Student: What surface does this minibinder cover on its target, the homeodomain-like domain-containing protein from Hymenobacter?

The target sequence is MVLTKSVHPDPGMEPLTREQQIEALRKNLTVADQEKICARHHIGRATYYRIIQAFDLKNKVMLDIVQLAEANKQAADQRAEQAAASLKKLL

The starting binder, 64 residues long, is MTLAEMKRRLAEMRDSMLADISIYESASDAEVSPEEKRRMMRDLDRAFDAYDELQAIYFAVERQ

Structure prediction before any mutation:
């Protein structure tokens, strides 16, 4: 749910702009992910970029994109935790 | 190129791409030949590639 945190900003912080929310989303997406989404929903690249920029959370393609990015972030965080744990064993 | 310069360039590229997407999506078959529309999409694809490439570099440098 990290990416949905952009809708509910942390206490004491400025709300993220839509541009900042889109940047956070795109950090967790690859070109391969873009191709997968486009193929799955039968859309072109132009439509993919437009959907992300509109940031409409009622759009089912947008929700699929957000879910994929969130899954990628969770996997990356898990890998970082495992790497840190492994390094601790060596130190 | 600095992170600030990369971010500024990415914003400019994004704005240009969105304007071109709007032109492409509003081009009716009555106003624009299929060949011209394919050329517009080819130009967009090159812009998307450039944007994705610079953004990947920006994210890689930012992580450091």
């Amino acid at each position: 749910m990290v990416l949905t945190k952009s809708v509910h900003p942390d206490p004491g912080m400025e709300p993220l702009t839509r541009e900042q929310q889109i940047e956070a989303l795109r950090k967790n997406l690859t070109v391969a992910d873009q191709e997968k989404i486009c193929a799955r929903h039968h859309i072109g690249r132009a439509t993919y970029y437009r959907i992300i920029q509109a940031f409409d959370l009622k759009n089912k393609v947008m929700l699929d994109i957000v879910q994929l990015a969130e899954a990628n972030k969770q996997a990356a965080d898990q890998r970082a935790e495992q790497a840190a744990a492994s390094l601790k064993k060596l130190l | 190129m600095t992170l600030a310069e990369m971010k500024r360039r990415l914003a400019e590229m994004r704005d240009s791409m969105l304007a071109d997407i709007s032109i492409y999506e509003s081009a009716s078959d009555a106003e624009v030949s299929p060949e011209e529309k394919r050329r517009m999409m080819r130009d967009l694809d090159r812009a998307f590639d450039a944007y994705d490439e610079l953004q990947a570099i920006y994210f890689a440098v930012e992580r450091q």

Tutor: It covers a helical surface where the target's Ala46 and Tyr49 lie among charged side chains: Arg26, Lys27, Arg45 and Arg50, along with Glu19 and Glu23. Two binder helices rest against it. The structures here, like every gain or loss in binding, come from computation and not from experiment. We compare each mutant with the working design, meaning the best one so far.

Student: What happens with L18A in the binder's first helix and F48L in its second?

Tutor: The mutant is inferior by the score. Binder Leu18 lies against target Gln53, and binder Phe48 against target Arg45, Ala46 and Tyr49. With both shortened, no reliable placement emerges. Lost packing is a plausible cause, but the two effects can't be separated.

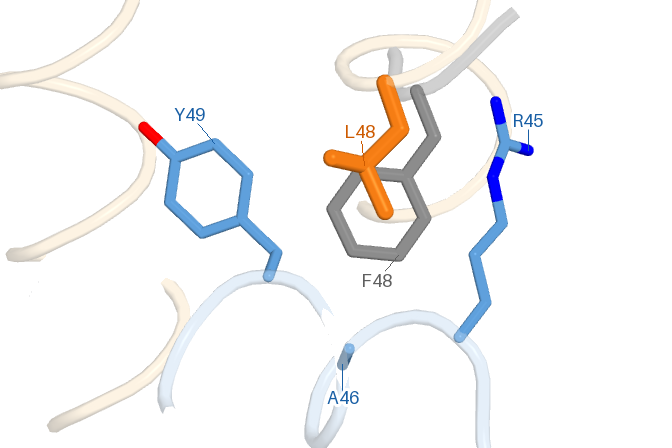
F48L beside target Arg45, Ala46 and Tyr49, with the old side chain gray, the new one orange and target residues blue. Dashes in these pictures mark polar contacts in a single prediction; the text follows the consensus of the predictions, so the two can differ.

Student: And D52Y with E62Q, both in the second helix?

Tutor: By the score, that is inferior too. Binder Asp52 forms salt bridges with target Arg26 and Arg45 and a hydrogen bond with target Tyr49, while binder Glu62 pairs with target Lys27. The mutant's position is uncertain, but removing two acids probably suits this basic surface poorly.

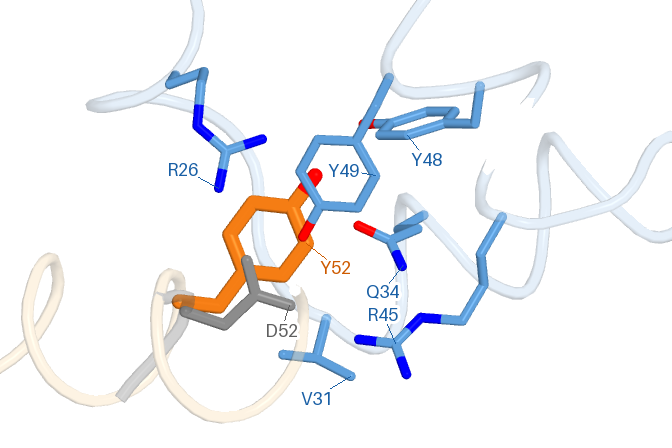
D52Y overlaid on the earlier pose, near target Arg26, Arg45 and Tyr49.

Student: How about A11L and E25Q in the first helix?

Tutor: That pair is far inferior by the score. Binder Ala11 has no consistent partner, whereas Glu25 forms a salt bridge with target Arg50. The new contacts can't be trusted. Neutral glutamine cannot keep the charge pair, which may explain the drop, though the leucine could contribute.

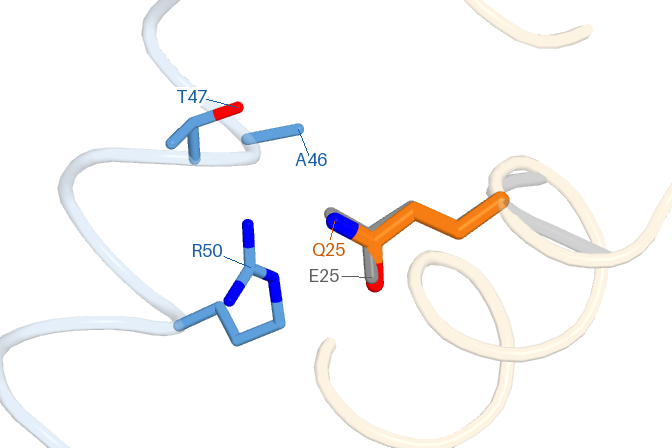
E25Q overlaid on the earlier pose, near target Ala46, Thr47 and Arg50.

Student: What does I21L do alone?

Tutor: It makes the design far inferior by the score. Ile21, in the binder's first helix, sits against target Ala46, and the leucine version has no dependable docking. The two side chains are equal in size but branch at different carbons, so I infer that exact shape matters here.

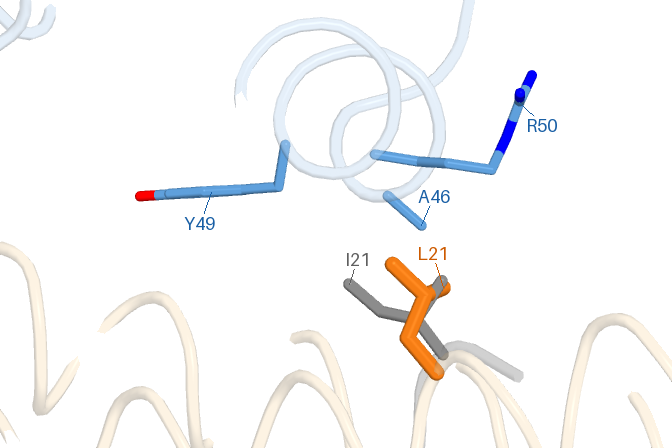
I21L beside target Ala46, Tyr49 and Arg50.

Student: Suppose D45W is combined with D52Y.

Tutor: The result is inferior by the score. Both aspartates, on the binder's second helix, form salt bridges with target Arg45. Aromatic rings can stack on arginine, but no convincing complex appears, which suggests that these rings don't make up for the charges.

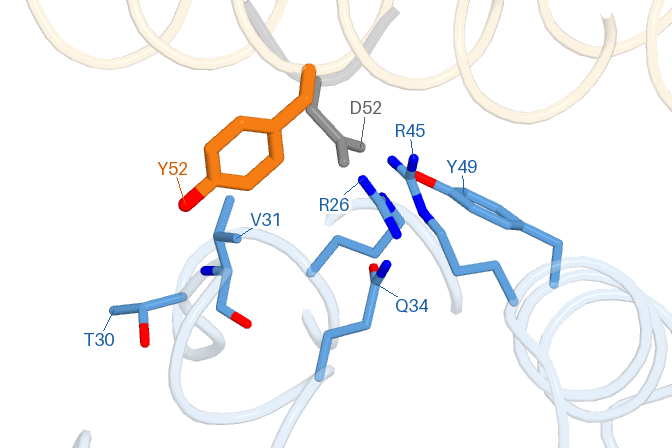
D52Y overlaid on the earlier pose, near target Arg26, Val31, Gln34 and Arg45.

Student: And D45W with M41W, a turn earlier on that helix?

Tutor: Far inferior by the score. Binder Met41 only grazes target Ala46, while binder Asp45 holds target Arg45 through a backbone hydrogen bond as well as charge. Two tryptophans may crowd this spot besides removing the acid, though the mutant's placement is too uncertain to show it.

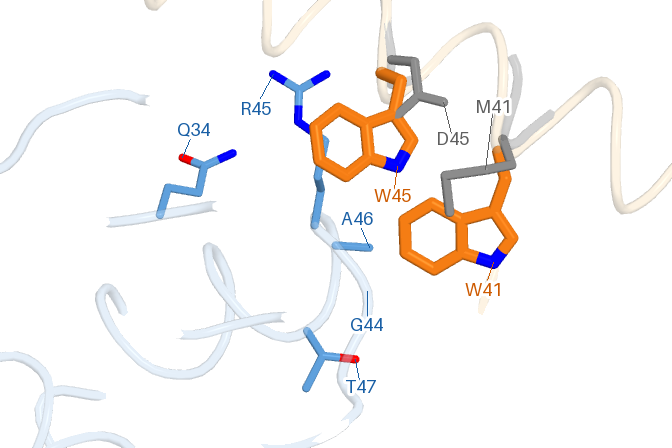
D45W and M41W overlaid on the earlier pose, near target Gly44, Arg45 and Ala46.

Student: What about Y51H and F59V in the second helix?

Tutor: This mutant is superior by the score and becomes the working design. Binder Tyr51 rests on target Tyr49, which His51 merely brushes. Binder Val59 keeps the phenylalanine's contact with target Lys27 but not with Arg26. Meanwhile binder Arg14 switches its salt bridge from target Glu19 to Glu23 and approaches target Arg26, and binder Lys7 loses its bridge to Glu23. These contacts don't readily explain the gain, and neither substitution can take sole credit.

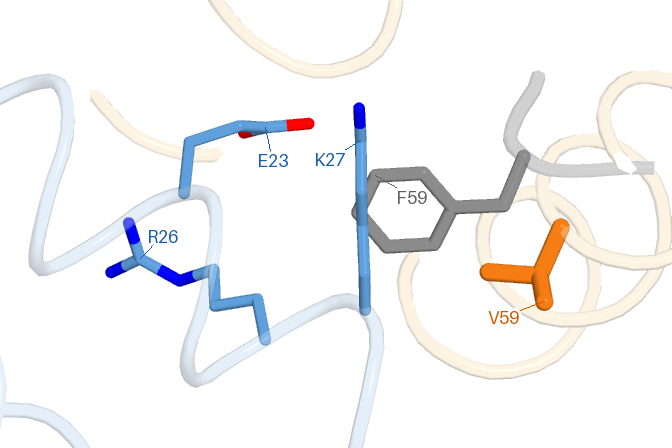
F59V beside target Glu23, Arg26 and Lys27.

Student: With those carried forward, how do I21F and F48Y fare?

Tutor: They are far inferior by the score. Binder Ile21 and Phe48 both meet target Ala46, and enlarging them leaves no credible arrangement. Crowding around that small residue is one possible reason.

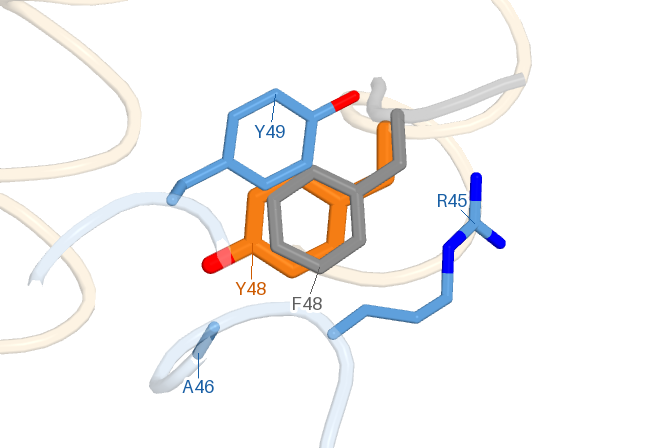
F48Y beside target Arg45, Ala46 and Tyr49.

Student: What if position 59 changes again, with V59H?

Tutor: Histidine there is inferior by the score. It trades valine's packing against target Lys27 for a hydrogen bond to the backbone of target Leu29. Binder Tyr58 and Glu62 also stop packing against that lysine, so the new bond apparently doesn't repay the lost coverage.

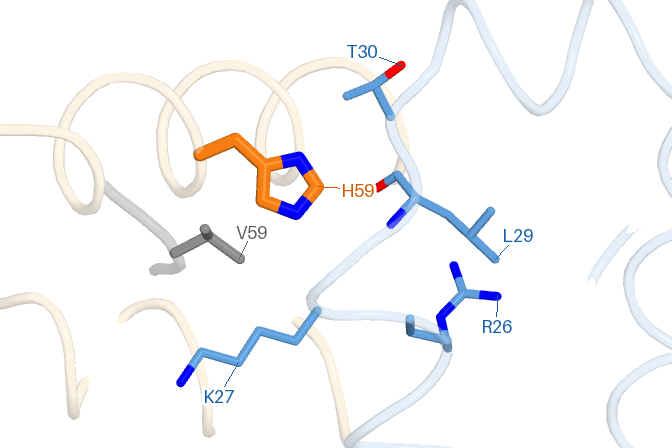
V59H beside target Arg26, Lys27, Leu29 and Thr30.

Student: How does E25T with D45Q compare?

Tutor: By the score it is far inferior. Binder Glu25 and Asp45 pair with target Arg50 and Arg45, respectively. Their replacements are polar but uncharged, and the mutant finds no clear position. These arginines seem to want negative partners.

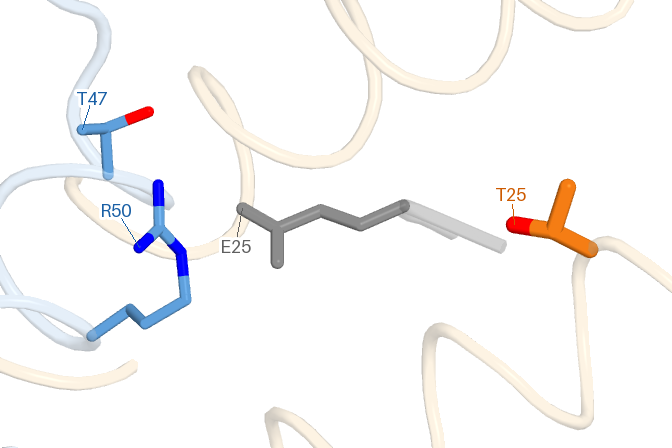
E25T overlaid on the earlier pose, near target Thr47 and Arg50.

Student: And I21L together with H51M?

Tutor: Also far inferior by the score. The binder's Ile21 contact with target Ala46 and its light His51 contact with target Tyr49 give way to an unresolved interface. I21L alone does similar harm in the starting design, so this says little about methionine.

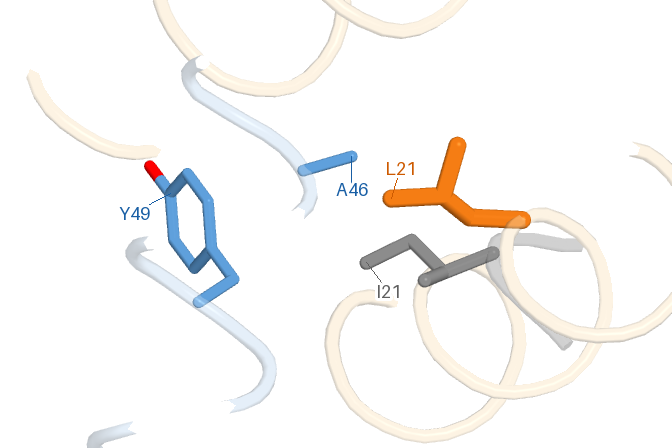
I21L overlaid on the earlier pose, near target Ala46 and Tyr49.

Student: What comes of I21Q and F48H?

Tutor: A mutant far inferior by the score, with no trustworthy binding geometry. Both hydrophobic groups over target Ala46 become more polar. Burying polar atoms means stripping away water, and an alanine methyl offers no hydrogen bond in return, which may be the trouble.

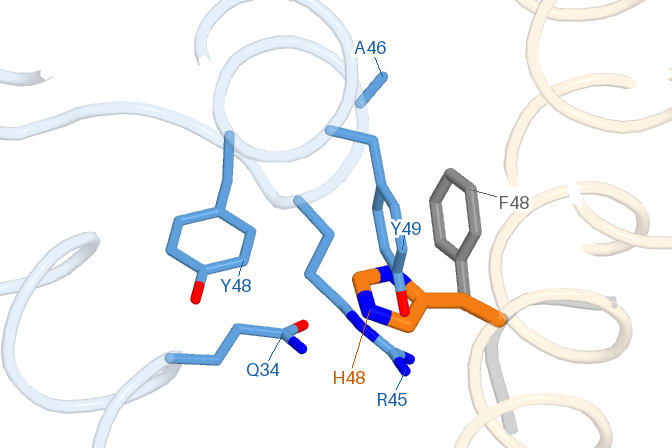
F48H overlaid on the earlier pose, near target Arg45, Ala46 and Tyr49.

Student: At the same positions, what about I21H and F48Y?

Tutor: That combination is inferior by the score. Binder His21 still meets target Ala46, and binder Tyr48 keeps the phenylalanine's partners. However, binder Leu18 shifts from target Gln53 to Ala46 and Tyr49, binder Glu25 stops packing against target Arg50, and binder Arg14 loses its bridge to target Glu23. The rings seem to fit at a cost to their surroundings.

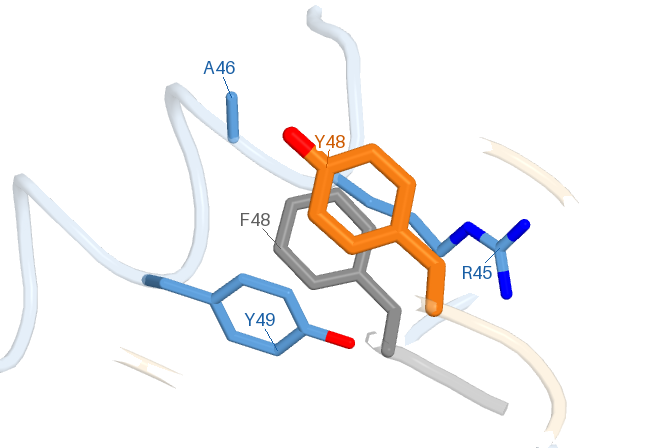
F48Y with target Arg45, Ala46 and Tyr49.

Student: What does the charge reversal R14E do in the first helix?

Tutor: It proves inferior by the score. Binder Arg14 pairs with target Glu23 while lying close to the like-charged target Arg26. Glu14 pairs with Arg26 instead, and binder Lys7 and Tyr58 take up Glu23. That looks favorable, so the contacts leave the decline unexplained.

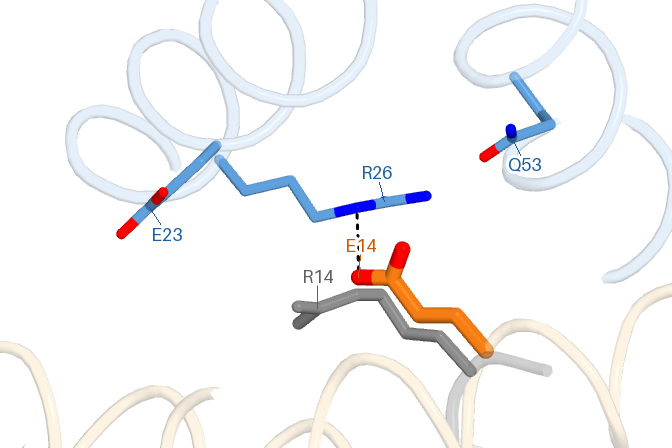
R14E beside target Glu23, Arg26 and Gln53.

Student: And A19N, on the same helix?

Tutor: It is about level by the score, so it isn't kept. Neither alanine nor asparagine steadily touches the target there. Binder Lys7 replaces Arg14 as the partner of target Glu23, with little apparent consequence.

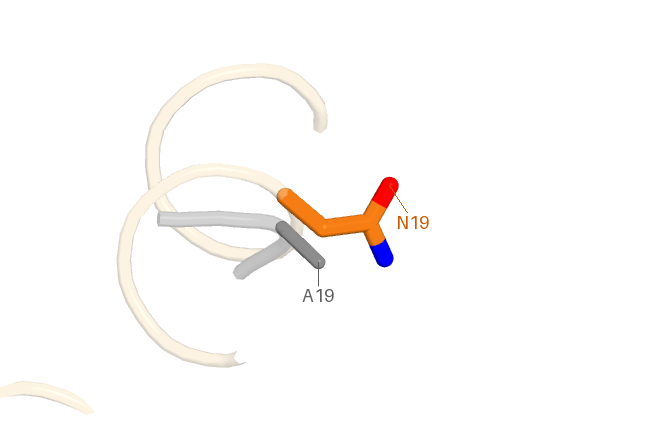
A19N, with no target residue close enough to draw.

Student: How about R14D with Q55Y?

Tutor: The score marks this one as inferior. Binder Asp14 hydrogen-bonds to target Tyr49, giving up arginine's bridge to target Glu23. On the binder's second helix, Gln55 skims target Arg26 and Lys27, whereas Tyr55 lies against Arg26 and bonds to the target backbone at Glu23 and Lys27. But binder Asp52 loses its bond to Tyr49, and binder Tyr58 leaves Lys27. Those losses may outweigh the additions.

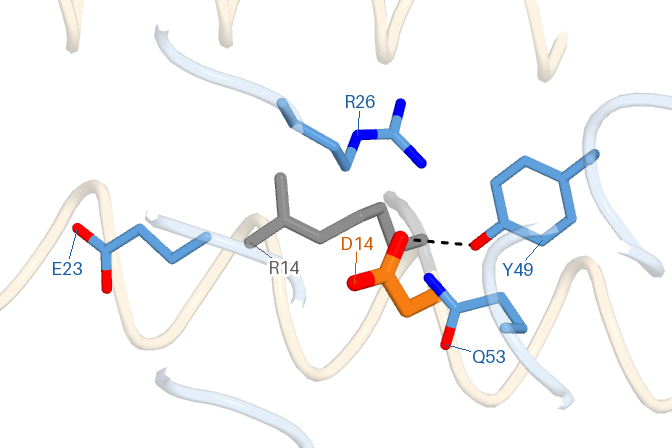
R14D beside target Glu23, Arg26, Tyr49 and Gln53.

Student: What happens with D52E?

Tutor: It is superior by the score and is carried forward. At this stage binder Asp52 touches target Val31, hydrogen-bonds to target Gln34 and Tyr49, and pairs with target Arg45. Glutamate keeps all but the Tyr49 bond and adds packing against Arg45, so longer reach with the same charge probably helps. Elsewhere, binder Lys7 pairs with target Glu23, and binder Arg14 moves away from target Arg26 to pair with target Glu19.

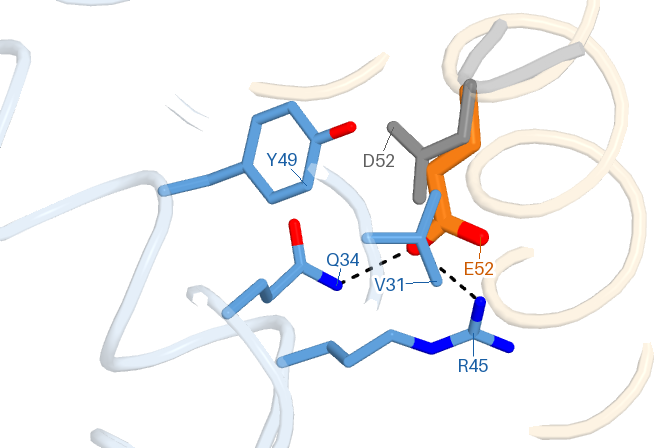
D52E beside target Val31, Gln34, Arg45 and Tyr49.

Student: And R14Q with H51F?

Tutor: By the score this mutant is superior, and it becomes the working design. Binder Gln14 gives up the bridge to target Glu19 and hydrogen-bonds to target Arg26. Binder His51 by now both touches and hydrogen-bonds to target Tyr49; Phe51 lies against Tyr49 and Arg26, while binder Glu52 gains a bond to Tyr49. A neutral amide and a nonpolar ring plausibly suit this patch, but their contributions can't be told apart.

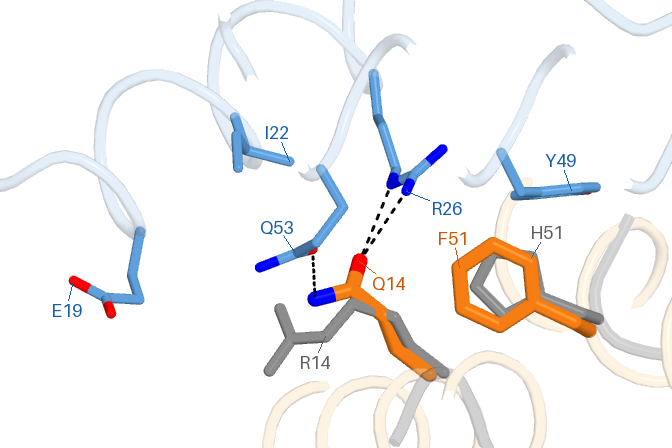
R14Q and H51F beside target Glu19, Arg26 and Tyr49.

Student: Which design is best overall?

Tutor: The one carrying R14Q, Y51F, D52E and F59V relative to the start. It is far superior to the starting design by the score, and its interface is predicted with confidence.

Its sequence is MTLAEMKRRLAEMQDSMLADISIYESASDAEVSPEEKRRMMRDLDRAFDAFEELQAIYVAVERQ

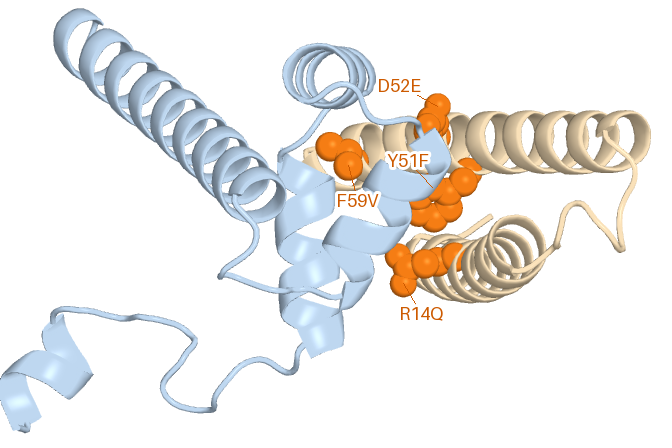
The whole final complex, with the target pale blue, the binder pale orange and side chains that differ from the start as orange spheres.

Student: So what does this target want from a binder?

Tutor: The predictions favor a closely fitted hydrophobic center, with binder Ile21 and Phe48 over target Ala46, and binder Met17, Phe48 and Phe51 around target Tyr49. Around it they favor acids: binder Glu25 for target Arg50, binder Asp45, Asp49 and Glu52 for target Arg45, and binder Glu62 for target Lys27. The best design also sets Val59 against that lysine, Lys7 against target Glu23, and a neutral Gln14 against target Arg26.

They disfavor replacing the acids with neutral or aromatic groups, putting an acid at binder position 14, or reshaping the Ile21 and Phe48 pair. Much of that rests on paired substitutions. The cleanest predicted preferences are isoleucine over leucine at 21, glutamate over aspartate at 52, valine over histidine at 59, and arginine over glutamate at 14.